# Mutating a helical minibinder against an mRNA interferase

The target is an mRNA interferase from the Parcubacteria group.

Target sequence: MTNKLELQFGDIVWAEFAPSVAHRYQDKRLAVVIQSAKPLEKSRLVTVIPLSSLVEEKGEDDIMIFADLKNKLKQDAIAKVYCISSFDHSRFTKKIGSVSPKVSADIKKYLERHFGI

Starting binder sequence: SEEEEEFVEQQAAILEALLDLLGVEDPEVREALLSEFRERLRKHFGDYEGALEVYRAILREGARIVREANQ

Folding the sequences together gives this model.
């Protein structure tokens, strides 16, 4: 049975960031998807930005995400937009919610500034 | 090498997400930009500043193409 999860920009997902279990501890954390909606089998890699619950460590480039009913976060988080990563789709197991339009816009503005677009 | 190819593919996936943000939808245009990106990126394996400049050059071209298509 193939994975039929479809992810789109702004979706919040559980993702496994650690290498294989045999080499180190599991590093499961939430992340925000920053790619357009595509079936996972069409794209082997999924591009994401990791979230951190350590909101008191927020830096200038971090984007604050307050927990709400739409994003379904259990606690506030910061999006570490400068840690853009791409992982095999098998690392993504569950979609929990989506970020607000404002958070989406803030992420896009960072990307435009960083990449000169 | 396998490491270089894995690196290039991971970066190409990120570029593809950025092309989505720009609105570069034409498959032939997307493939041409990705192909050029992969070729140029290989010259900057291990060179983060050089790699960033490749991103910026390709995305600038993509933005120009979208602007011209909308006129």
């Amino acid at each position: 049975m193939t994975n039929k999860l479809e992810l789109q920009f702004g979706d919040i997902v559980w993702a496994e960031f650690a290498p294989s279990v045999a080499h180190r501890y599991q590093d499961k954390r939430l992340a925000v998807v920053i790619q357009s909606a595509k079936p996972l089998e069409k794209s082997r890699l999924v591009t994401v930005i990791p979230l951190s619950s350590l909101v008191e460590e927020k830096g200038e480039d971090d984007i604050m995400i307050f927990a709400d009913l739409k994003n379904k976060l259990k606690q506030d988080a910061i999006a570490k937009v400068y840690c853009i990563s791409s992982f095999d789709h098998s690392r993504f197991t569950k979609k929990i919610g989506s970020v607000s339009p404002k958070v989406s816009a803030d992420i896009k503005k960072y990307l435009e500034r960083h990449f000169g677009i | 090498s396998e490491e270089e190819e894995e690196f290039v593919e991971q970066q190409a996936a990120i570029l593809e997400a950025l092309l989505d943000l720009l609105g570069v939808e034409d498959p032939e245009v997307r493939e041409a930009l990705l192909s050029e990106f992969r070729e140029r990126l290989r010259k900057h394996f291990g060179d983060y500043e050089g790699a960033l400049e490749v991103y910026r050059a390709i995305l600038r071209e993509g933005a120009r193409i979208v602007r011209e298509a909308n006129q």

All structures here are computed, and the effects on binding are estimates drawn from them that no experiment has tested.

## 1. Variant K43→E

Binder K43, in helix 2, has no lasting contact with the target. Reversing its charge is predicted to weaken binding, so the starting design remains the reference. E43 makes no contact either. Binder R30 no longer lies near the like-charged target K38, but that should be a relief, so the contacts leave this result unexplained.

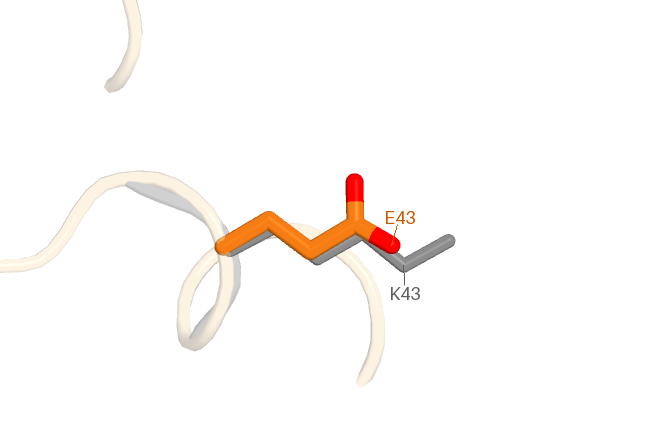
K43→E, with the old binder overlaid on the new pose and the old side chain gray, the new orange; target residues, blue in these close-ups, are too distant to appear. In every panel, a dashed line is a polar contact in that particular model; a bond that most other predictions lack is treated as absent in the text.

## 2. Variant D20→Y/L22→V

In binder helix 1, D20 rests against target S36 and forms a salt bridge with K38, while L22 touches target I117. The variant is less likely to bind, by the model, and is dropped. V22 still reaches I117, but Y20 only grazes S36 and has no charge to offer K38. The lost salt bridge is a plausible cost, though the two mutations cannot be separated.

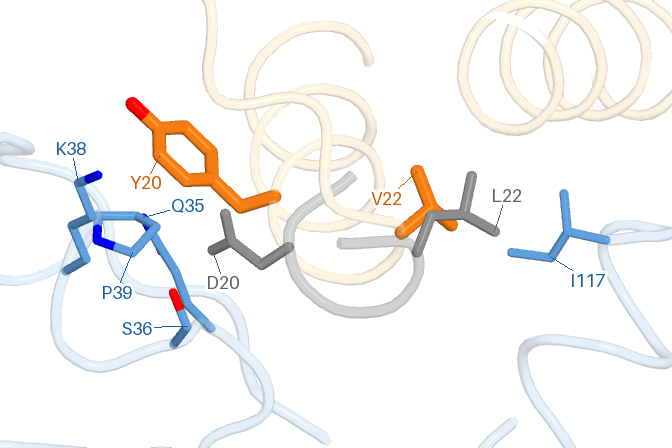
D20→Y/L22→V with target S36, K38 and I117.

## 3. Variant Y48→E

Y48 sits in binder helix 3 and does not engage the target. Predicted binding is stronger with glutamate, and this becomes the reference. E48 is also out of contact, so any benefit is presumably indirect, perhaps through helix stability or overall charge.

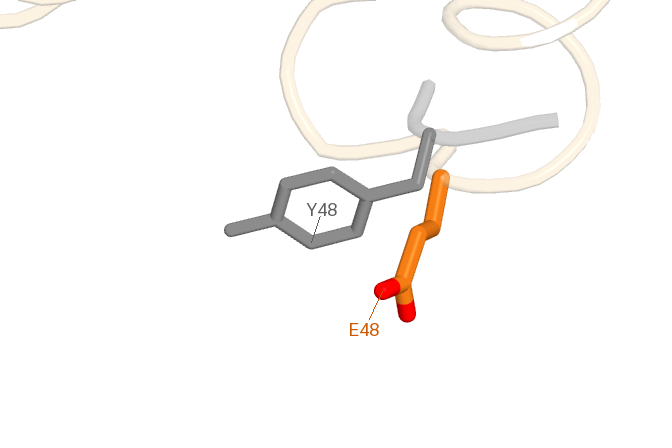
Y48→E, with no target residue near enough to draw.

## 4. Variant L59→M

Binder L59, in helix 3, lies against target F115 and I117. Methionine is expected to hurt binding and is not kept. M59 holds on to I117 but loses F115, suggesting that branched leucine spans these two hydrophobic side chains better than a slender, flexible chain does.

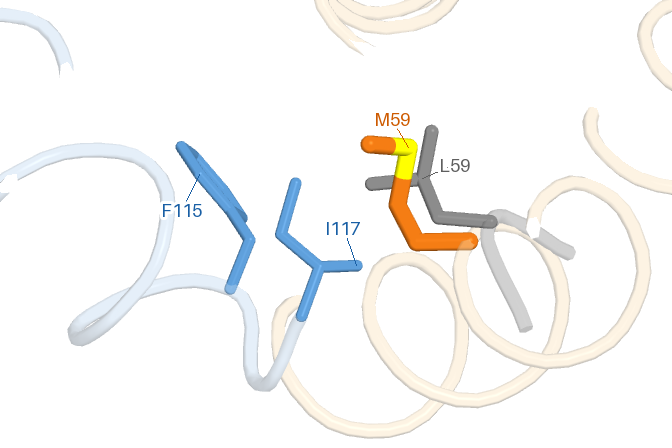
L59→M with target F115 and I117.

## 5. Variant I14→K/L52→A

I14, in binder helix 1, contacts target T47 and I84; L52, in helix 3, meets target H114 and F115. Together the mutations are predicted to be severely damaging, and the reference stands. The binder can no longer be placed reliably. Putting a charge against I84 and cutting back the cover over F115 could each be responsible.

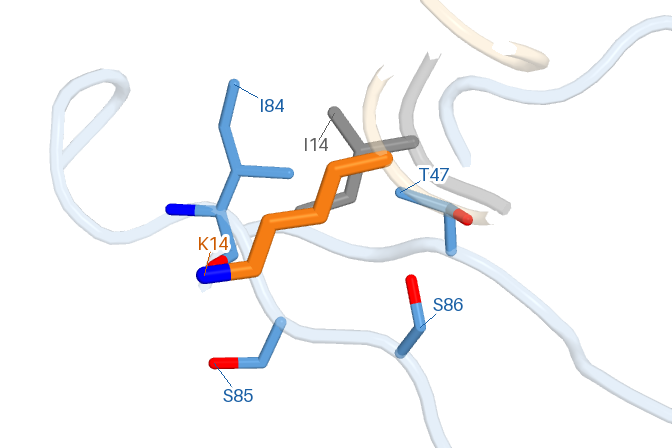
I14→K with target T47, I84, S85 and S86.

## 6. Variant L52→M

This time binder L52, the neighbor of target H114 and F115, changes alone. Predicted binding is weaker, so leucine stays. M52 touches the same residues, and the contacts therefore give no clear reason. Leucine may simply fit the rings better, with less flexibility to give up.

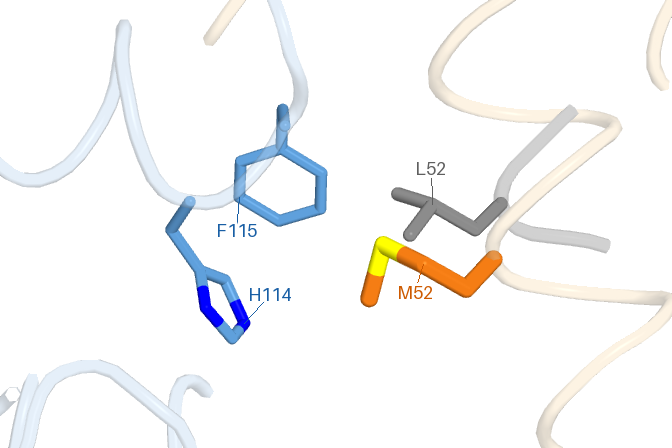
L52→M with target H114 and F115.

## 7. Variant L18→Q/L52→S

Binder L18 in helix 1 and L52 in helix 3 both touch target F115, and L52 also meets H114. This pair is far less likely to bind, by the model, and is discarded. No dependable pose emerges. Both replacements are polar, which probably leaves the F115 ring without a greasy surface to settle into.

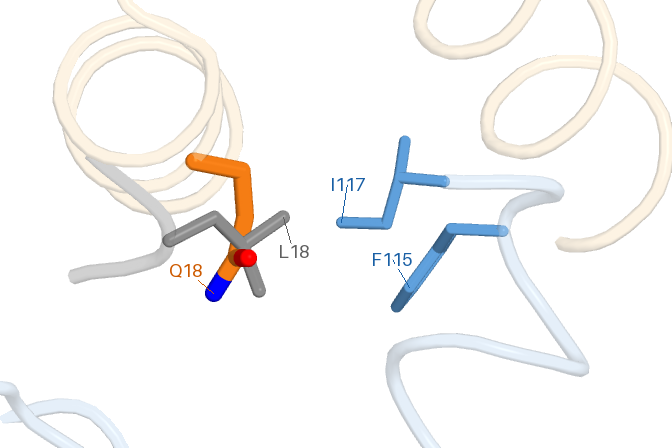
L18→Q with target F115 and I117.

## 8. Variant L18→W/R56→H

Binder L18 contacts target F115, as does R56 in helix 3, which also hydrogen-bonds to the backbone of target H114. The variant is predicted to weaken binding sharply, leaving the reference unchanged. Its position on the target is uncertain. Tryptophan may be too bulky for the space, histidine too short for the hydrogen bond, or both.

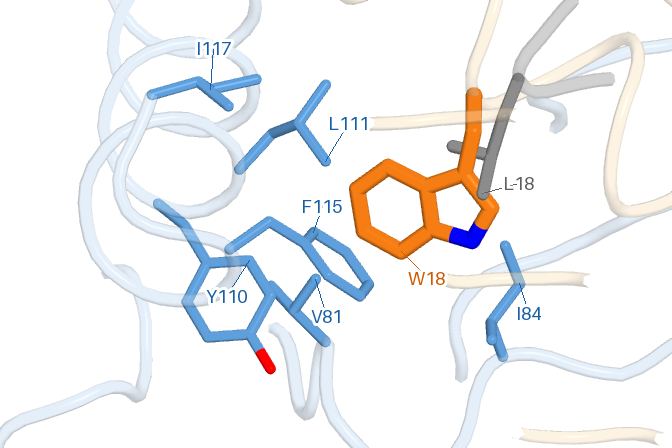
L18→W with target I84, L111, F115 and I117.

## 9. Variant L59→G

Here binder L59, which bridges target F115 and I117, loses its side chain altogether. Predicted binding is much weaker, and the mutation is rejected. The model finds no convincing placement for the binder. Glycine removes the hydrophobic contact and tends to loosen helices, which may be why it costs more than methionine.

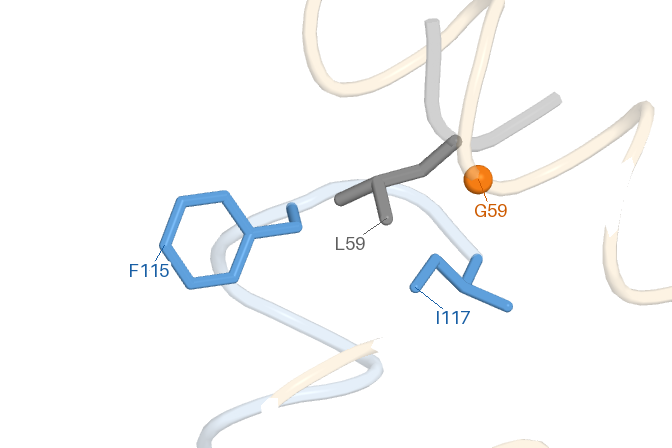
L59→G with target F115 and I117.

## 10. Variant L22→Y

Binder L22, in helix 1, leans on target I117. Tyrosine is predicted to be damaging and is not adopted. Y22 still meets I117, but binder A13 loses its backbone hydrogen bond to target T47, and binder D20 its packing against target S36. The larger ring may nudge helix 1 out of position.

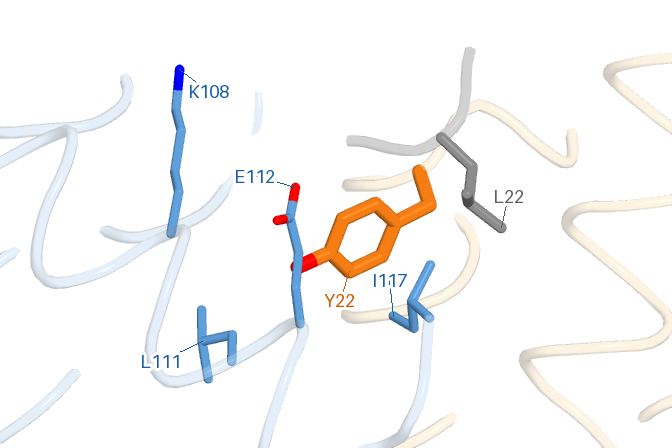
L22→Y with target K108, L111, E112 and I117.

## 11. Variant E16→I

In the reference, E16 of binder helix 1 only brushes target K38. Isoleucine is expected to hurt binding, so glutamate remains. I16 finds no stable partner, and the contacts from binder A13 and D20 to target T47 and S36 are again lost. A hydrophobic, β-branched residue probably suits neither the helix nor the nearby lysine.

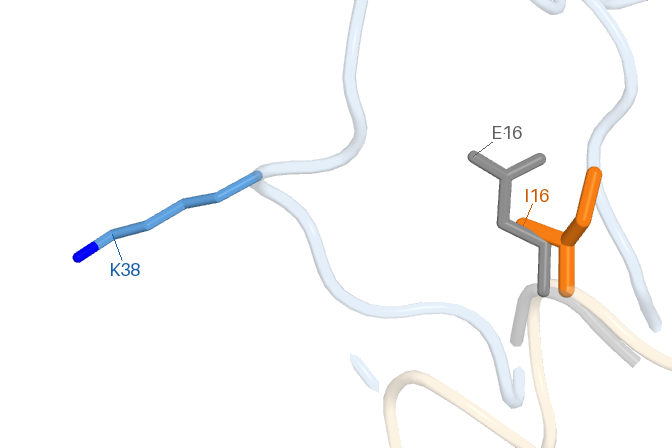
E16→I with target K38.

## 12. Variant E9→Y/A17→V

Both positions are in binder helix 1: E9 skims target L45, and A17 contacts target Q35 and T47. The combination is predicted to strengthen binding and becomes the reference, with E48 retained.

Y9 now lies against L45, and V17 adds target I34 to alanine's partners. Binder L18 gains target I117, although A13 loses its hydrogen bond to T47 and binder L21 leaves target F9. Better hydrophobic packing probably outweighs these losses, but neither mutation can be credited alone.

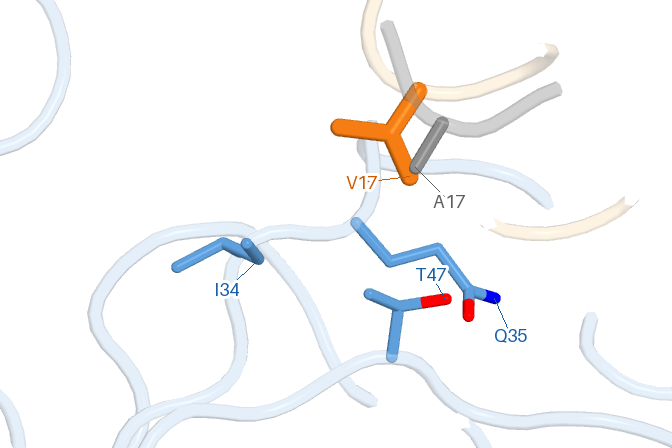
A17→V with target I34, Q35 and T47.

## 13. Variant Y9→E/D20→Q

Binder Y9, which covers target L45, reverts to glutamate, while D20, now in only light contact with target S36, loses its charge. Predicted binding is far weaker, and Y9 and D20 stay. E9 hardly reaches L45, Q20 only skims S36, and binder L18 loses target I117. This fits a useful role for the tyrosine, though removing an acid near target K38 may also contribute.

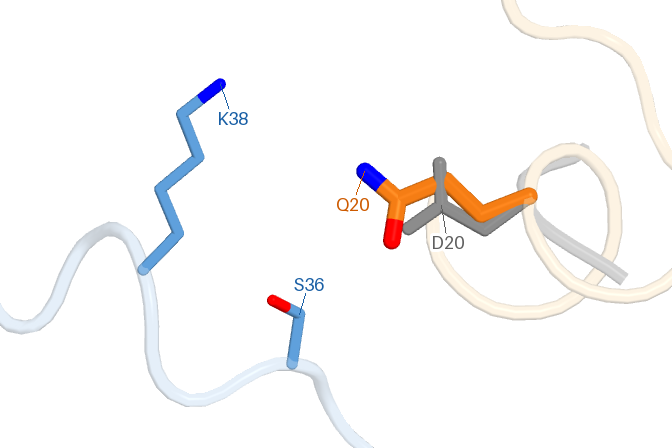
D20→Q with target S36 and K38.

## 14. Variant L52→M

Binder L52, still against target H114 and F115, is changed to methionine in the background containing Y9 and V17. The design is much less likely to bind, by the model, and is set aside. M52 keeps both partners, but binder R56 no longer rests on F115. Leucine may help organize its neighbors around that ring.

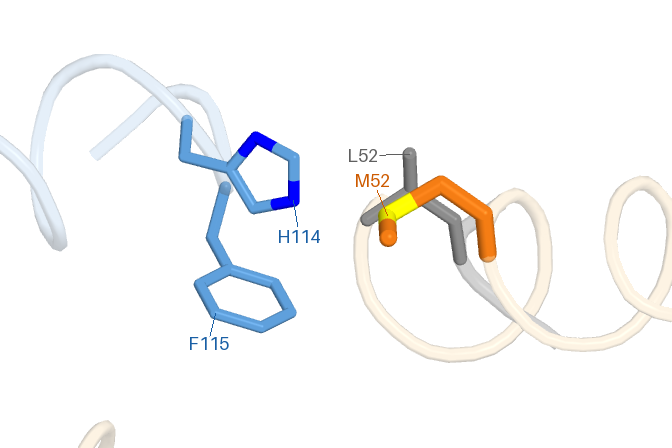
L52→M with target H114 and F115.

## 15. Variant L22→A/P27→E

Binder L22 touches target I117, while P27, in helix 2, has no persistent target contact. The pair is predicted to be advantageous and is carried forward as the reference.

A22 almost lets go of I117, but E27 reaches target L40. In binder helix 1, Q10 gains a backbone hydrogen bond with target S86, V17 meets target S36, and D20 hydrogen-bonds to the backbone of target A37. Less bulk at 22 may let the helix settle closer, or removing proline may bring helix 2 toward the target loop; this variant cannot distinguish the two.

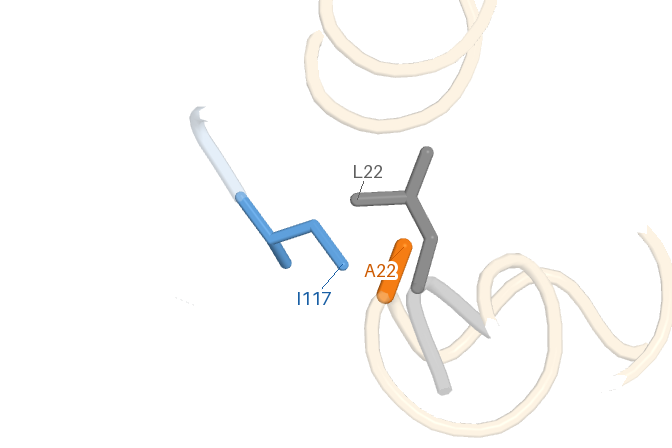
L22→A with target I117.

## 16. Variant I14→Q/Y55→V

Binder I14 sits against target I84, and Y55, in helix 3, against target F115. These mutations are predicted to weaken binding and are not retained. Both contacts survive, and Q14 adds a hydrogen bond to target S86. However, binder Q10 loses its backbone bond with S86, V17 leaves target T47, and binder E16 approaches the like-charged target E41. The new bond apparently cannot make up for these shifts or for the smaller side chain at 55.

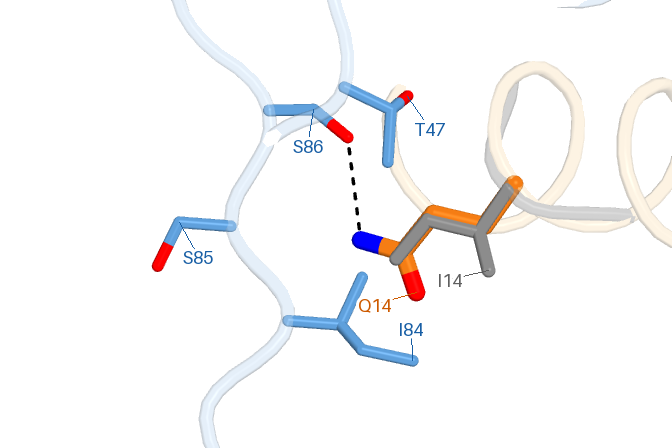
I14→Q with target T47, I84, S85 and S86.

## 17. Variant A13→S/L52→A

A13, in binder helix 1, touches target L45, and binder L52 covers target H114 and F115. The pair is expected to hurt binding badly, so the reference holds.

S13 keeps L45 and hydrogen-bonds to target T47 and S86, but A52 loses touch with the target. Binder R56 loses its bond to H114, Q10 its backbone bond with S86, and L18 its contact with target I117, which A22 now meets. Given the other results at 52, the missing leucine is the likelier cause, though serine is not tested alone.

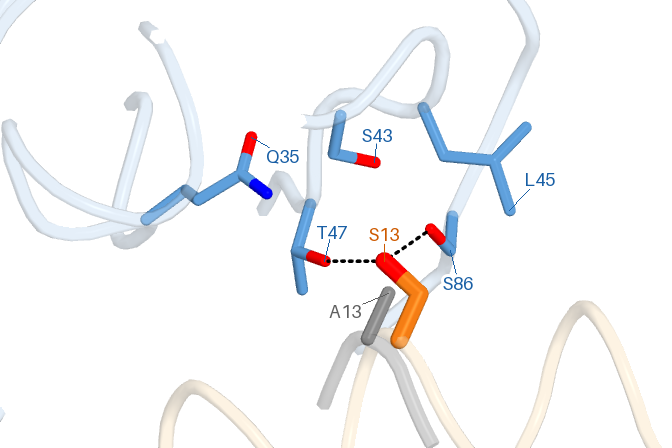
A13→S with target L45, T47 and S86.

## 18. Variant D20→E/R56→Q

Binder D20 nestles against target S36, hydrogen-bonding to it and to the A37 backbone. Binder R56 touches target F115 and bonds to the H114 backbone. Predicted binding is weaker, and neither mutation is kept.

Q56 preserves arginine's contacts, whereas E20 retains only the hydrogen bond to S36. Binder L18 and L21 gain target L111 and E112, respectively, but Q10 loses its backbone bond with S86 and V17 leaves S36. The shorter aspartate may fit this loop better, although a cost from Q56 cannot be excluded.

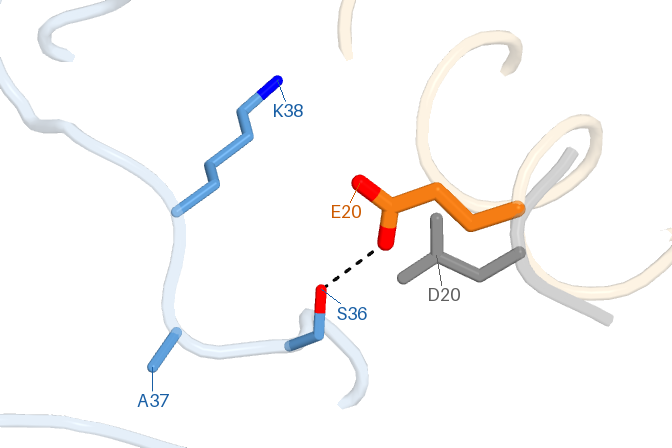
D20→E with target S36, A37 and K38.

## 19. Variant E16→S/G46→E

Binder E16 now lies against target P39 and hydrogen-bonds to the L40 backbone; G46, in a binder loop, is out of contact. The pair is predicted to be tolerated, with essentially no change in binding, and the reference stays. S16 only grazes L40, and E46 finds no partner. Either the E16 contacts contribute little, or E46 compensates indirectly.

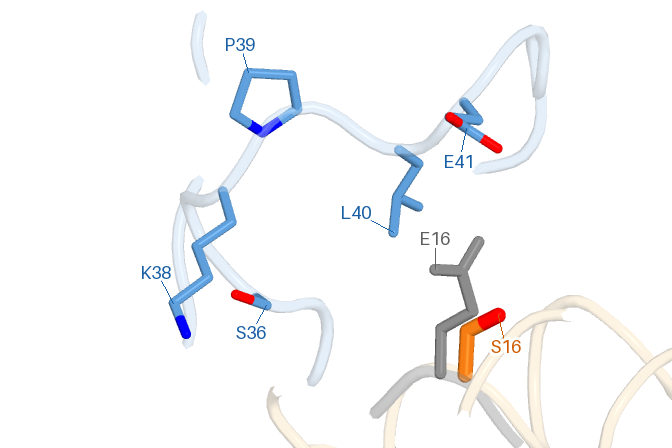
E16→S with target P39, L40 and E41.

## The best design and what the target wants

The overall best is variant 15, carrying E9→Y/A17→V/L22→A/P27→E/Y48→E. By the model, it is far more likely to bind than the starting design, and its interface is confidently predicted.

Final binder sequence: SEEEEEFVYQQAAILEVLLDLAGVEDEEVREALLSEFRERLRKHFGDEEGALEVYRAILREGARIVREANQ

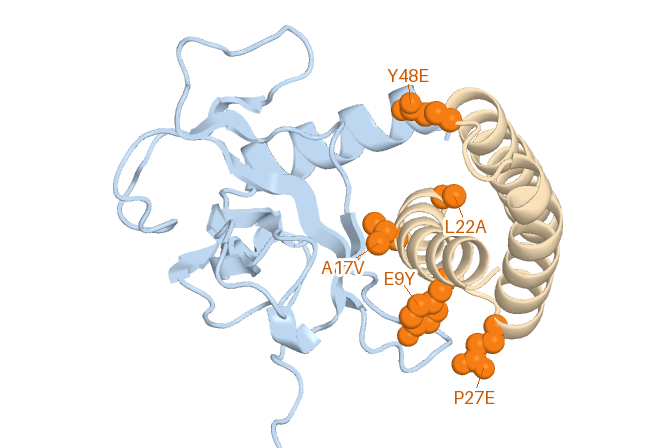
The final complex, with the target pale blue, the binder pale orange and the mutated side chains as orange spheres.

The predictions favor a closely fitted hydrophobic surface around target F115 and I117, supplied by binder L18, L21, L52, Y55 and L59, with R56 bonding to the target's H114 backbone. The clearest preferences are for leucine at 52 and 59, where even methionine is predicted to weaken binding. Polar or very bulky replacements at 18 also fare poorly, though they are tested only in pairs.

Along helix 1, the model favors nonpolar packing: Y9 and A13 against target L45, I14 against I84, and V17 against I34, Q35, S36 and T47. Binder Q10 adds hydrogen bonds to target S86.

For the target loop from S36 to E41, the predictions favor polar partners. These include a short aspartate at binder position 20, E27 and R30 beside target L40, and R38 in a salt bridge with target E41. Position 16 accepts glutamate, or serine alongside E46, but is predicted to disfavor isoleucine. Alanine at 22 is favored together with E27, and away from the interface the model prefers K43 and E48 for reasons the contacts do not reveal.

The changes to avoid, by these predictions, are shrinking the side chains around target F115, putting an aromatic ring at binder position 22, and trading hydrophobic fit for extra hydrogen bonds.